How does a small helical protein hold a surface that is greasy in one place and charged in the next? The target is ribosome-associated protein Y from Gallaecimonas, and the site offers methionines, a leucine, a valine and a tyrosine, with an arginine and two aspartates among them. A binder has to cover the greasy parts while giving the charged groups suitable partners.

Target sequence: MRIDITSRTQPVTAALEAQIHKQLGKLERFDVPFINPKLIIDRDGMAVVMEATIGLPNGDLVAKARDMDGYAALGALTQKLQRQLKTYLHKPNAHRSARTTRAQALIPASDAA

Starting binder sequence: NLSKKERKRLRKALRLQLKANKVLIKRYKDSKGKASKKERKKMLKSVKSGIQFAADDATELQQ

The predicted pose of the binder on its target:
């Protein structure tokens, strides 16, 4: 996943950048087009704060996580994004789009986009 | 290959992470006899991860 990473209070280390791509790359398993994925990294005192915004065709994913351990913050952020993505994919309109014409002519879900 | 300004900002971030790590370690130590083994294992994982986060900052500063 190509992601625009902005860090306000410190440079992003090579290790952190690699971990960001690894963790957020897990979202690619769901085969959903991601639009302008953005990650903002900041600190609030001892805590690392991360905020992600990822556009979707019919919505977006917006999550924020905070932890005194930046890798834990990233993990929590990823879990929140994944949960929102699963909810997005479980919506009846996503299922409805895939099967809208079963009784009529059976058209693939991609046709309903 | 950080600039002088970037190195200064990363040193500050490292100091903040070391302070955070002290808090994480204290929470883990203070949880003995109060938290479940499962909860304490998660706390220990956070300690190790926070230490690694600081170590990665320090490694970048040595370049």
């Amino acid at each position: 996943m190509r992601i625009d990473i902005t860090s306000r209070t410190q440079p992003v280390t090579a290790a952190l950048e690699a971990q960001i791509h690894k963790q957020l790359g897990k979202l690619e398993r769901f085969d959903v087009p991601f639009i302008n994925p953005k990650l903002i990294i900041d600190r609030d005192g001892m805590a690392v704060v991360m905020e992600a915004t990822i556009g979707l065709p019919n919505g977006d994913l917006v999550a924020k996580a905070r932890d005194m351990d930046g890798y834990a913050a990233l993990g929590a952020l990823t879990q929140k994004l994944q949960r929102q993505l699963k909810t997005y994919l479980h919506k009846p309109n996503a299922h409805r789009s895939a099967r809208t014409t079963r009784a009529q002519a059976l058209i693939p879900a991609s046709d309903a986009a | 290959n950080l600039s002088k300004k970037e190195r200064k900002r990363l040193r500050k971030a490292l100091r903040l992470q070391l302070k955070a790590n002290k808090v994480l370690i204290k929470r883990y130590k203070d949880s003995k006899g109060k938290a479940s083994k499962k909860e304490r294992k998660k706390m220990l994982k956070s300690v190790k991860s926070g230490i690694q986060f600081a170590a990665d900052d320090a490694t970048e500063l040595q370049q």

Two binder helices do most of the work. On helix 1, Leu10 packs against the target's Pro11 and Thr13, Gln17 hydrogen-bonds to its Arg43, and Ala20 and Val23 cover its Met46 and Met68. On helix 2, Ser49 hydrogen-bonds to the target's Asp69, and Phe53 sits among its Leu16, Val48, Gly70 and Tyr71. Both the structures and the binding effects described here are computed estimates, and only experiments could confirm them. Each round tests one mutation against the baseline, the best design so far.

## Round 1: F53M

Phe53 sits on helix 2 of the binder. Can a flexible, greasy methionine stand in for its aromatic ring?

Result: F53M comes out behind in the prediction, so the starting design remains the baseline. Phe53 packs on the target's Leu16, Val48, Gly70 and Tyr71. Met53 instead touches the target's Arg2, in a different pose. Perhaps methionine, lacking a flat ring, fills this greasy pocket less well.

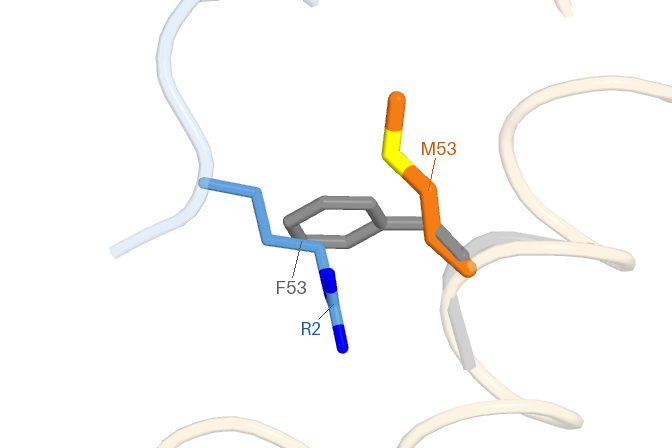
Close-up of F53M, with the old side chain in gray, the new one in orange and the target's Arg2 in blue. Here and below, any dashes link polar atoms that lie close in one sampled model; a bond that most other predictions lack is treated as absent in the text.

## Round 2: E60N

Glu60 lies near the end of helix 2. What if it becomes asparagine, which is shorter and uncharged?

Result: E60N is strongly disfavored by the calculation, and the baseline stays. Glu60 packs on the target's Thr13, whereas the model with Asn60 settles on no reliable pose. The lost charge and length may both matter, but one modest contact doesn't explain so large a drop.

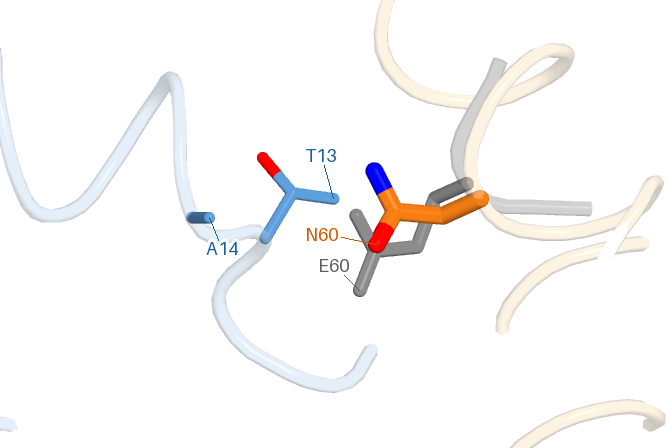
Close-up of E60N, with the target's Thr13 and Ala14.

## Round 3: A20L

Ala20 is a small residue on helix 1. Does a larger greasy side chain improve on it?

Result: predicted affinity falls sharply with A20L, which is not carried forward. Ala20 packs on the target's Met46 and Met68, and with Leu20 the binder can no longer be placed with confidence. Leucine's greasiness suits methionines, so its extra size is the likelier problem.

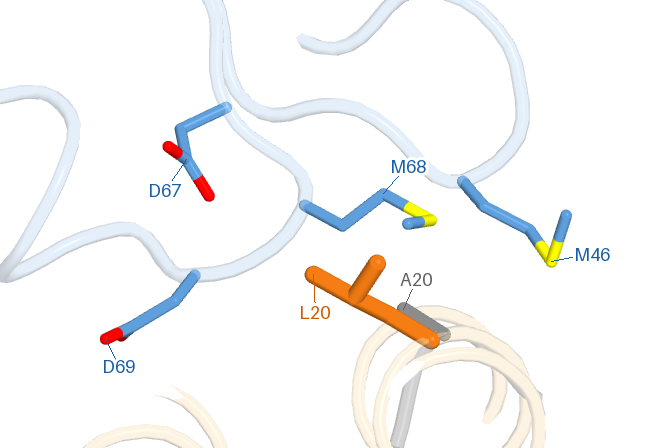
Close-up of A20L, with the target's Met46, Asp67, Met68 and Asp69.

## Round 4: G50H

Gly50, on helix 2, has no side chain at all. What happens when it gains the bulky, polar ring of histidine?

Result: G50H comes out far behind in the prediction, leaving the baseline as it was. The backbone of Gly50 hydrogen-bonds to the target's Asp69, and the histidine model offers no dependable pose in which to see that bond. A plausible reason is that the ring is too big for this close approach.

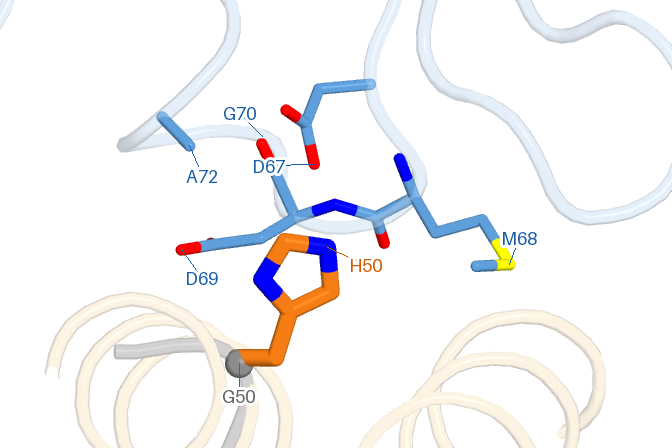
Close-up of G50H, with the target's Asp67, Met68, Asp69, Gly70 and Ala72.

## Round 5: A20I

Back to Ala20 on helix 1. Would isoleucine, greasy but differently branched from leucine, do better there?

Result: A20I is heavily disfavored by the calculation, and the baseline is unchanged. As with leucine, the alanine's packing on the target's Met46 and Met68 gives way to an uncertain pose. Size again seems the simplest explanation, since isoleucine is also much larger than alanine.

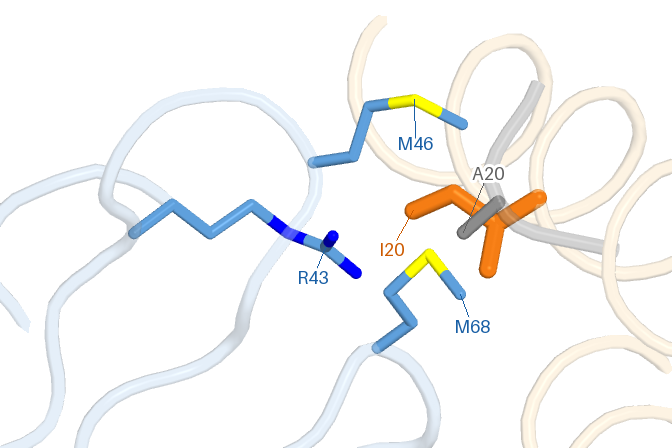
Close-up of A20I, with the target's Arg43, Met46 and Met68.

## Round 6: K5E

Lys5 sits near the start of helix 1. Does it matter if its positive charge becomes a negative one?

Result: K5E comes out ahead in the prediction and becomes the new baseline. Neither Lys5 nor Glu5 holds a steady contact with the target. The one recorded gain is elsewhere, where the binder's Leu16 now packs on the target's Gly45. The contacts don't really explain the improvement, though the change in overall charge may contribute.

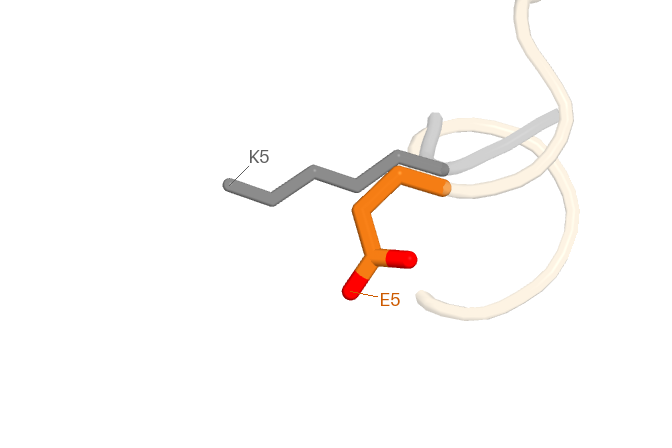
Close-up of K5E, where no target residue is near enough to be drawn.

## Round 7: A20K

Can Ala20 on helix 1 be replaced by lysine, which is long and positively charged?

Result: predicted affinity drops a long way with A20K, and the K5E design remains the baseline. Ala20 packs on the target's Met46 and Met68, but the lysine version yields no trustworthy pose. Lysine brings both bulk and a charge that greasy methionines cannot pair with, and either could be to blame.

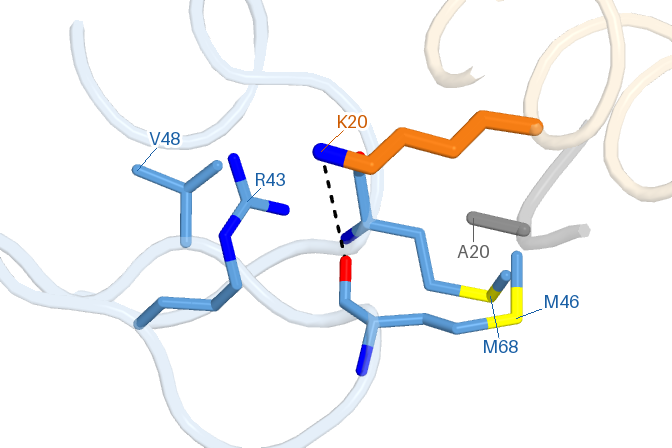
Close-up of A20K, with the target's Arg43, Met46, Val48 and Met68.

## Round 8: S49P

Ser49 is a small polar residue on helix 2. Could rigid proline take its place?

Result: S49P is disfavored by a wide margin, so it is dropped. Ser49 hydrogen-bonds to the target's Asp69, and with Pro49 the predicted placement becomes unreliable. Proline's side chain cannot form a hydrogen bond, which probably leaves the aspartate without this partner.

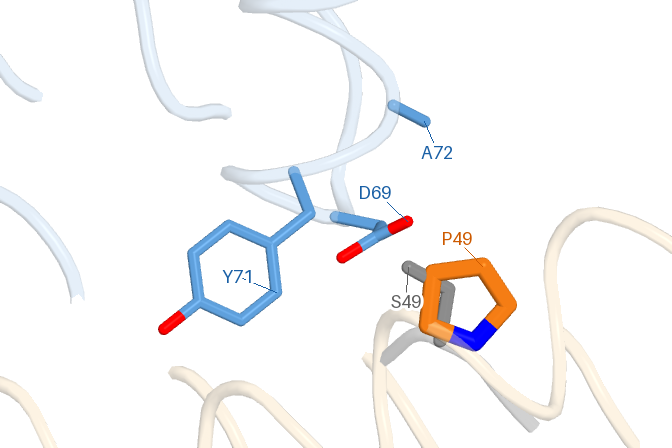
Close-up of S49P, with the target's Asp69, Tyr71 and Ala72.

## Round 9: L24I

Leu24 is on helix 1. Leucine and isoleucine contain the same atoms, so can exchanging them make any difference?

Result: L24I comes out far ahead in the prediction and is the new baseline, on top of K5E. Both side chains pack on the target's Met68. Elsewhere, the binder's Leu10 gains contact with Thr13 of the target, while Leu16 loses Gly45. These small shifts don't account for the size of the gain; the different branching may simply fit better.

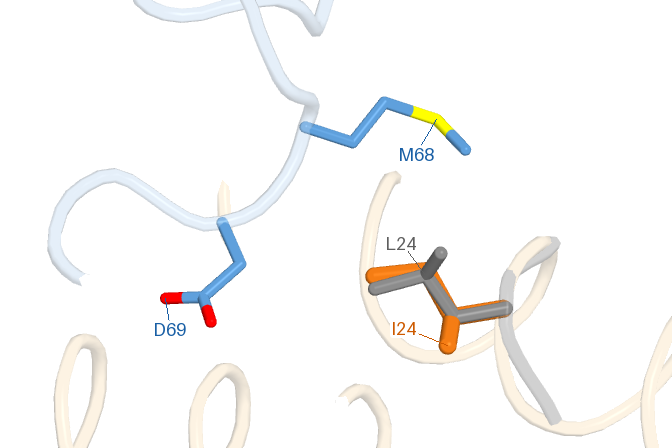
Close-up of L24I, with the target's Met68 and Asp69.

## Round 10: D57Y

Asp57, on helix 2, is small and negatively charged. What would a large aromatic tyrosine do here?

Result: predicted affinity falls steeply with D57Y, and the baseline holds. Asp57 only grazes the target's Gln10 and Thr13. Tyr57 gains more contact, packing on Arg2 and hydrogen-bonding to its backbone, but in a different pose. Its bulk may be incompatible with the original arrangement.

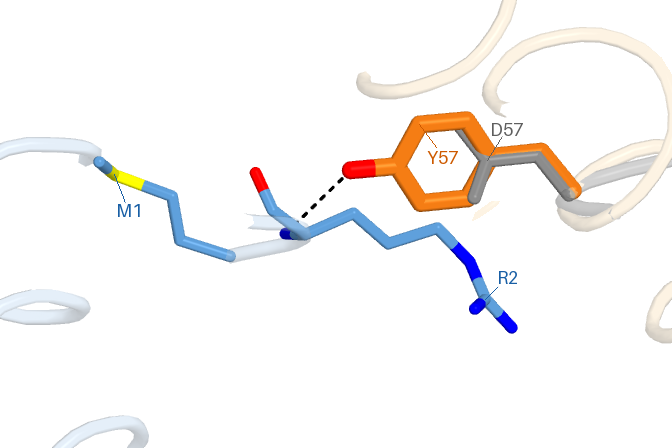
Close-up of D57Y, with the target's Met1 and Arg2.

## Round 11: D56N

Asp56 is its neighbor on helix 2. Is its charge needed, or will asparagine, similar in size but neutral, serve as well?

Result: D56N is strongly disfavored by the calculation and goes no further. Asn56 keeps the packing on the target's Ala15 and the hydrogen bond to Tyr71, but loses the packing on Tyr71. Elsewhere, Phe53 lets go of Val48, and Glu60 loses its hydrogen bond to the backbone of Ala14. The missing negative charge is a likely factor, as size barely changes.

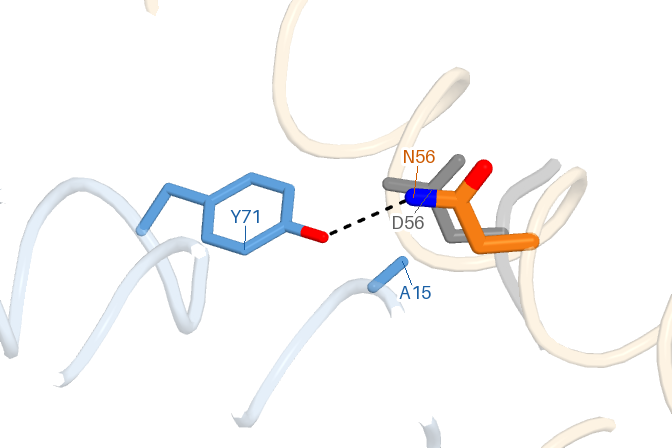
Close-up of D56N, with the target's Ala15 and Tyr71.

## Round 12: S46K

Ser46 is a short polar residue at the start of the binding stretch of helix 2. What does a long, positively charged lysine do instead?

Result: predicted affinity rises with S46K, which joins the baseline. Ser46 has only a glancing contact with the target's Asp69. Lys46 packs on Asp67 and forms a salt bridge with it, and this pairing of opposite charges is a natural explanation.

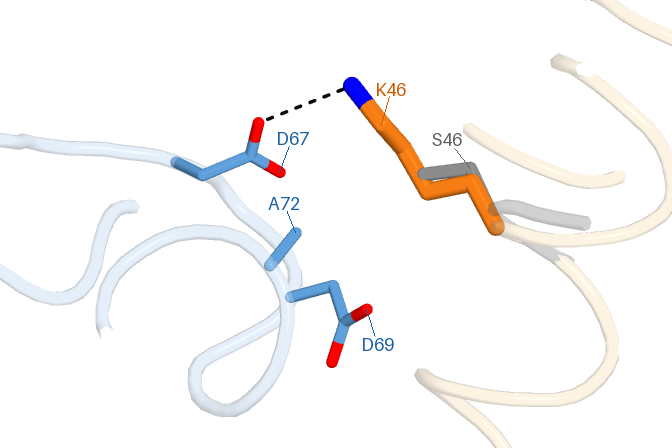
Close-up of S46K, with the target's Asp67, Asp69 and Ala72.

## Round 13: G50S

Gly50 on helix 2 returns, this time facing serine. Is there room for a small polar side chain?

Result: G50S is favored by the calculation and becomes part of the baseline. Gly50 by now makes only slight contact with the target's Asp69, while Ser50 packs on it. Leu16 also regains Gly45, though Lys46 no longer packs on Asp67. Serine is probably small enough to fit and polar enough to sit beside an aspartate.

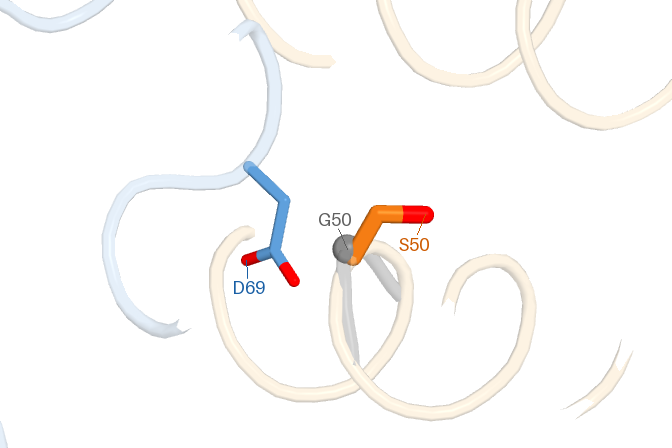
Close-up of G50S, with the target's Asp69.

## Round 14: V23L

Val23 is a greasy residue on helix 1. Does one more carbon, as leucine, strengthen its hold?

Result: V23L leaves the prediction about level, and the baseline is kept. Val23 packs on the target's Met46 and Met68, but Leu23 only on Met68. Leu16 also loses Gly45, and Lys19 loses Met46. Leucine is just as greasy, which may offset the lost contacts.

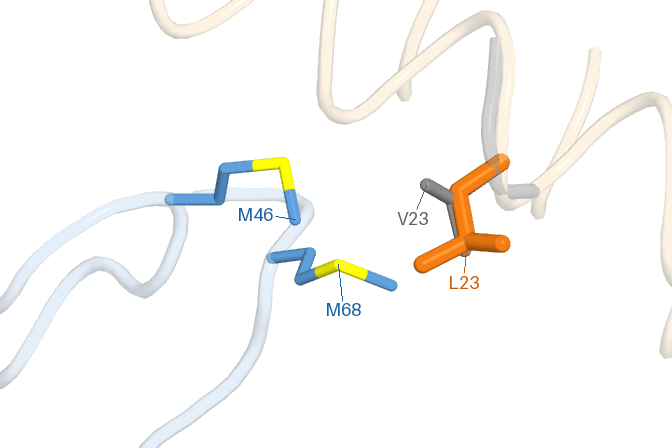
Close-up of V23L, with the target's Met46 and Met68.

## Round 15: A20M

Could methionine, long but flexible, succeed alanine at position 20 of helix 1?

Result: A20M comes out behind in the prediction, so alanine stays. Met20 still packs on the target's Met46 and Met68. Around it, Gln17 and Ser50 gain contacts with Asp69, and Gln52 with Tyr71, while Leu16 loses Gly45 and both Lys19 and Val23 lose Met46. The larger side chain may be displacing its neighbors.

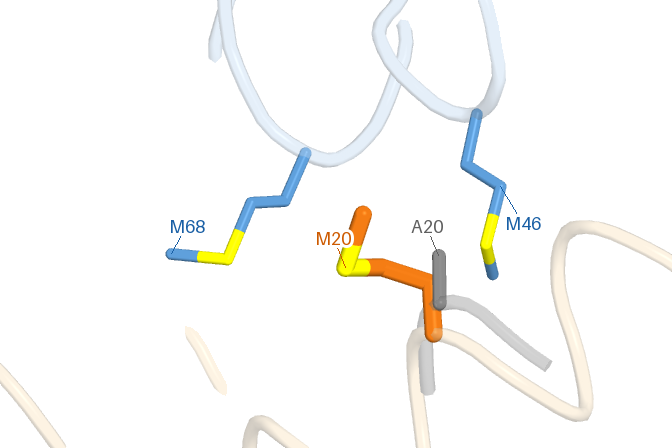
Close-up of A20M, with the target's Met46 and Met68.

## Round 16: F53Y

Tyrosine keeps the aromatic ring of Phe53 and adds a hydroxyl. Does that polar group help on helix 2?

Result: F53Y is disfavored by the calculation, and the baseline stands. Tyr53 packs on the same target residues as Phe53: Leu16, Val48, Gly70 and Tyr71. The contacts therefore show no cause, though a polar hydroxyl may be unwelcome in greasy surroundings.

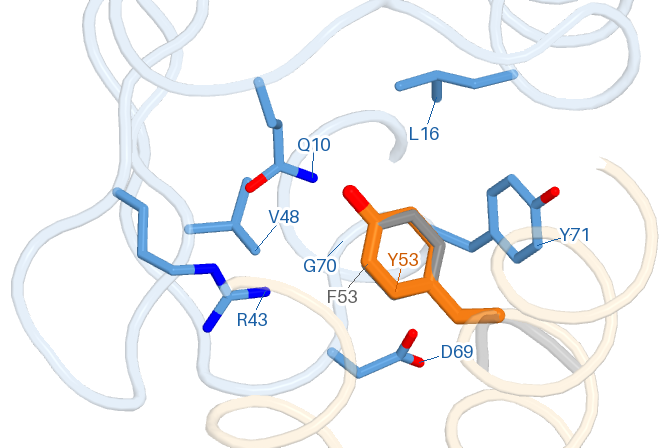
Close-up of F53Y, with the target's Gln10, Leu16, Arg43, Val48, Asp69, Gly70 and Tyr71.

## The final design

The best design overall is the last baseline, K5E/L24I/S46K/G50S. It comes out far ahead of the starting design in the prediction, and its modelled interface is confident.

Final binder sequence: NLSKEERKRLRKALRLQLKANKVIIKRYKDSKGKASKKERKKMLKKVKSSIQFAADDATELQQ

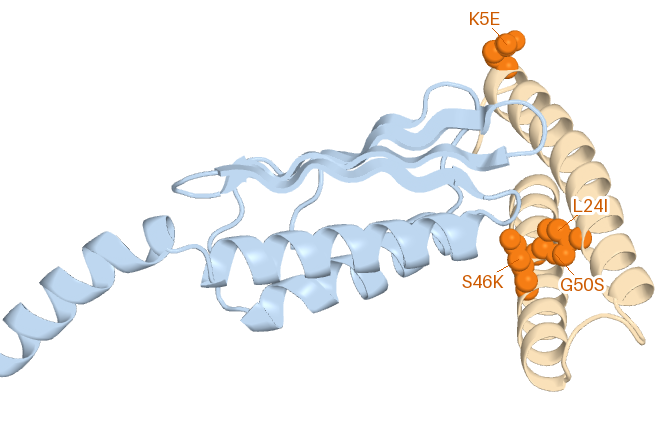
The whole final complex, with the target in pale blue, the binder in pale orange and the side chains that differ from the start as orange spheres.

## What this target wants from a binder

On helix 1, the predictions favor a small alanine at position 20, against the target's Met46 and Met68; every larger residue tried there does worse. Position 23 accepts valine or leucine about equally, and position 24 favors isoleucine over leucine on Met68. Glutamate is favored over lysine at position 5, for reasons the contacts leave open.

On helix 2, the need is for polar and charged partners around the target's two aspartates. Lysine at 46 pairs with Asp67, and serine at 49 hydrogen-bonds to Asp69. Position 50 favors serine over glycine, while histidine, tried on an earlier baseline, fares badly. Phenylalanine is the best of the three residues tried at 53, where the target is greasy. The acids at 56, 57 and 60 are each favored over the single replacement tried.

What to avoid, then, is bulk at position 20, proline at 49, a large ring at 50 or 57, and loss of the acid at 56 or 60. More contact is no guarantee of a better prediction, as D57Y shows.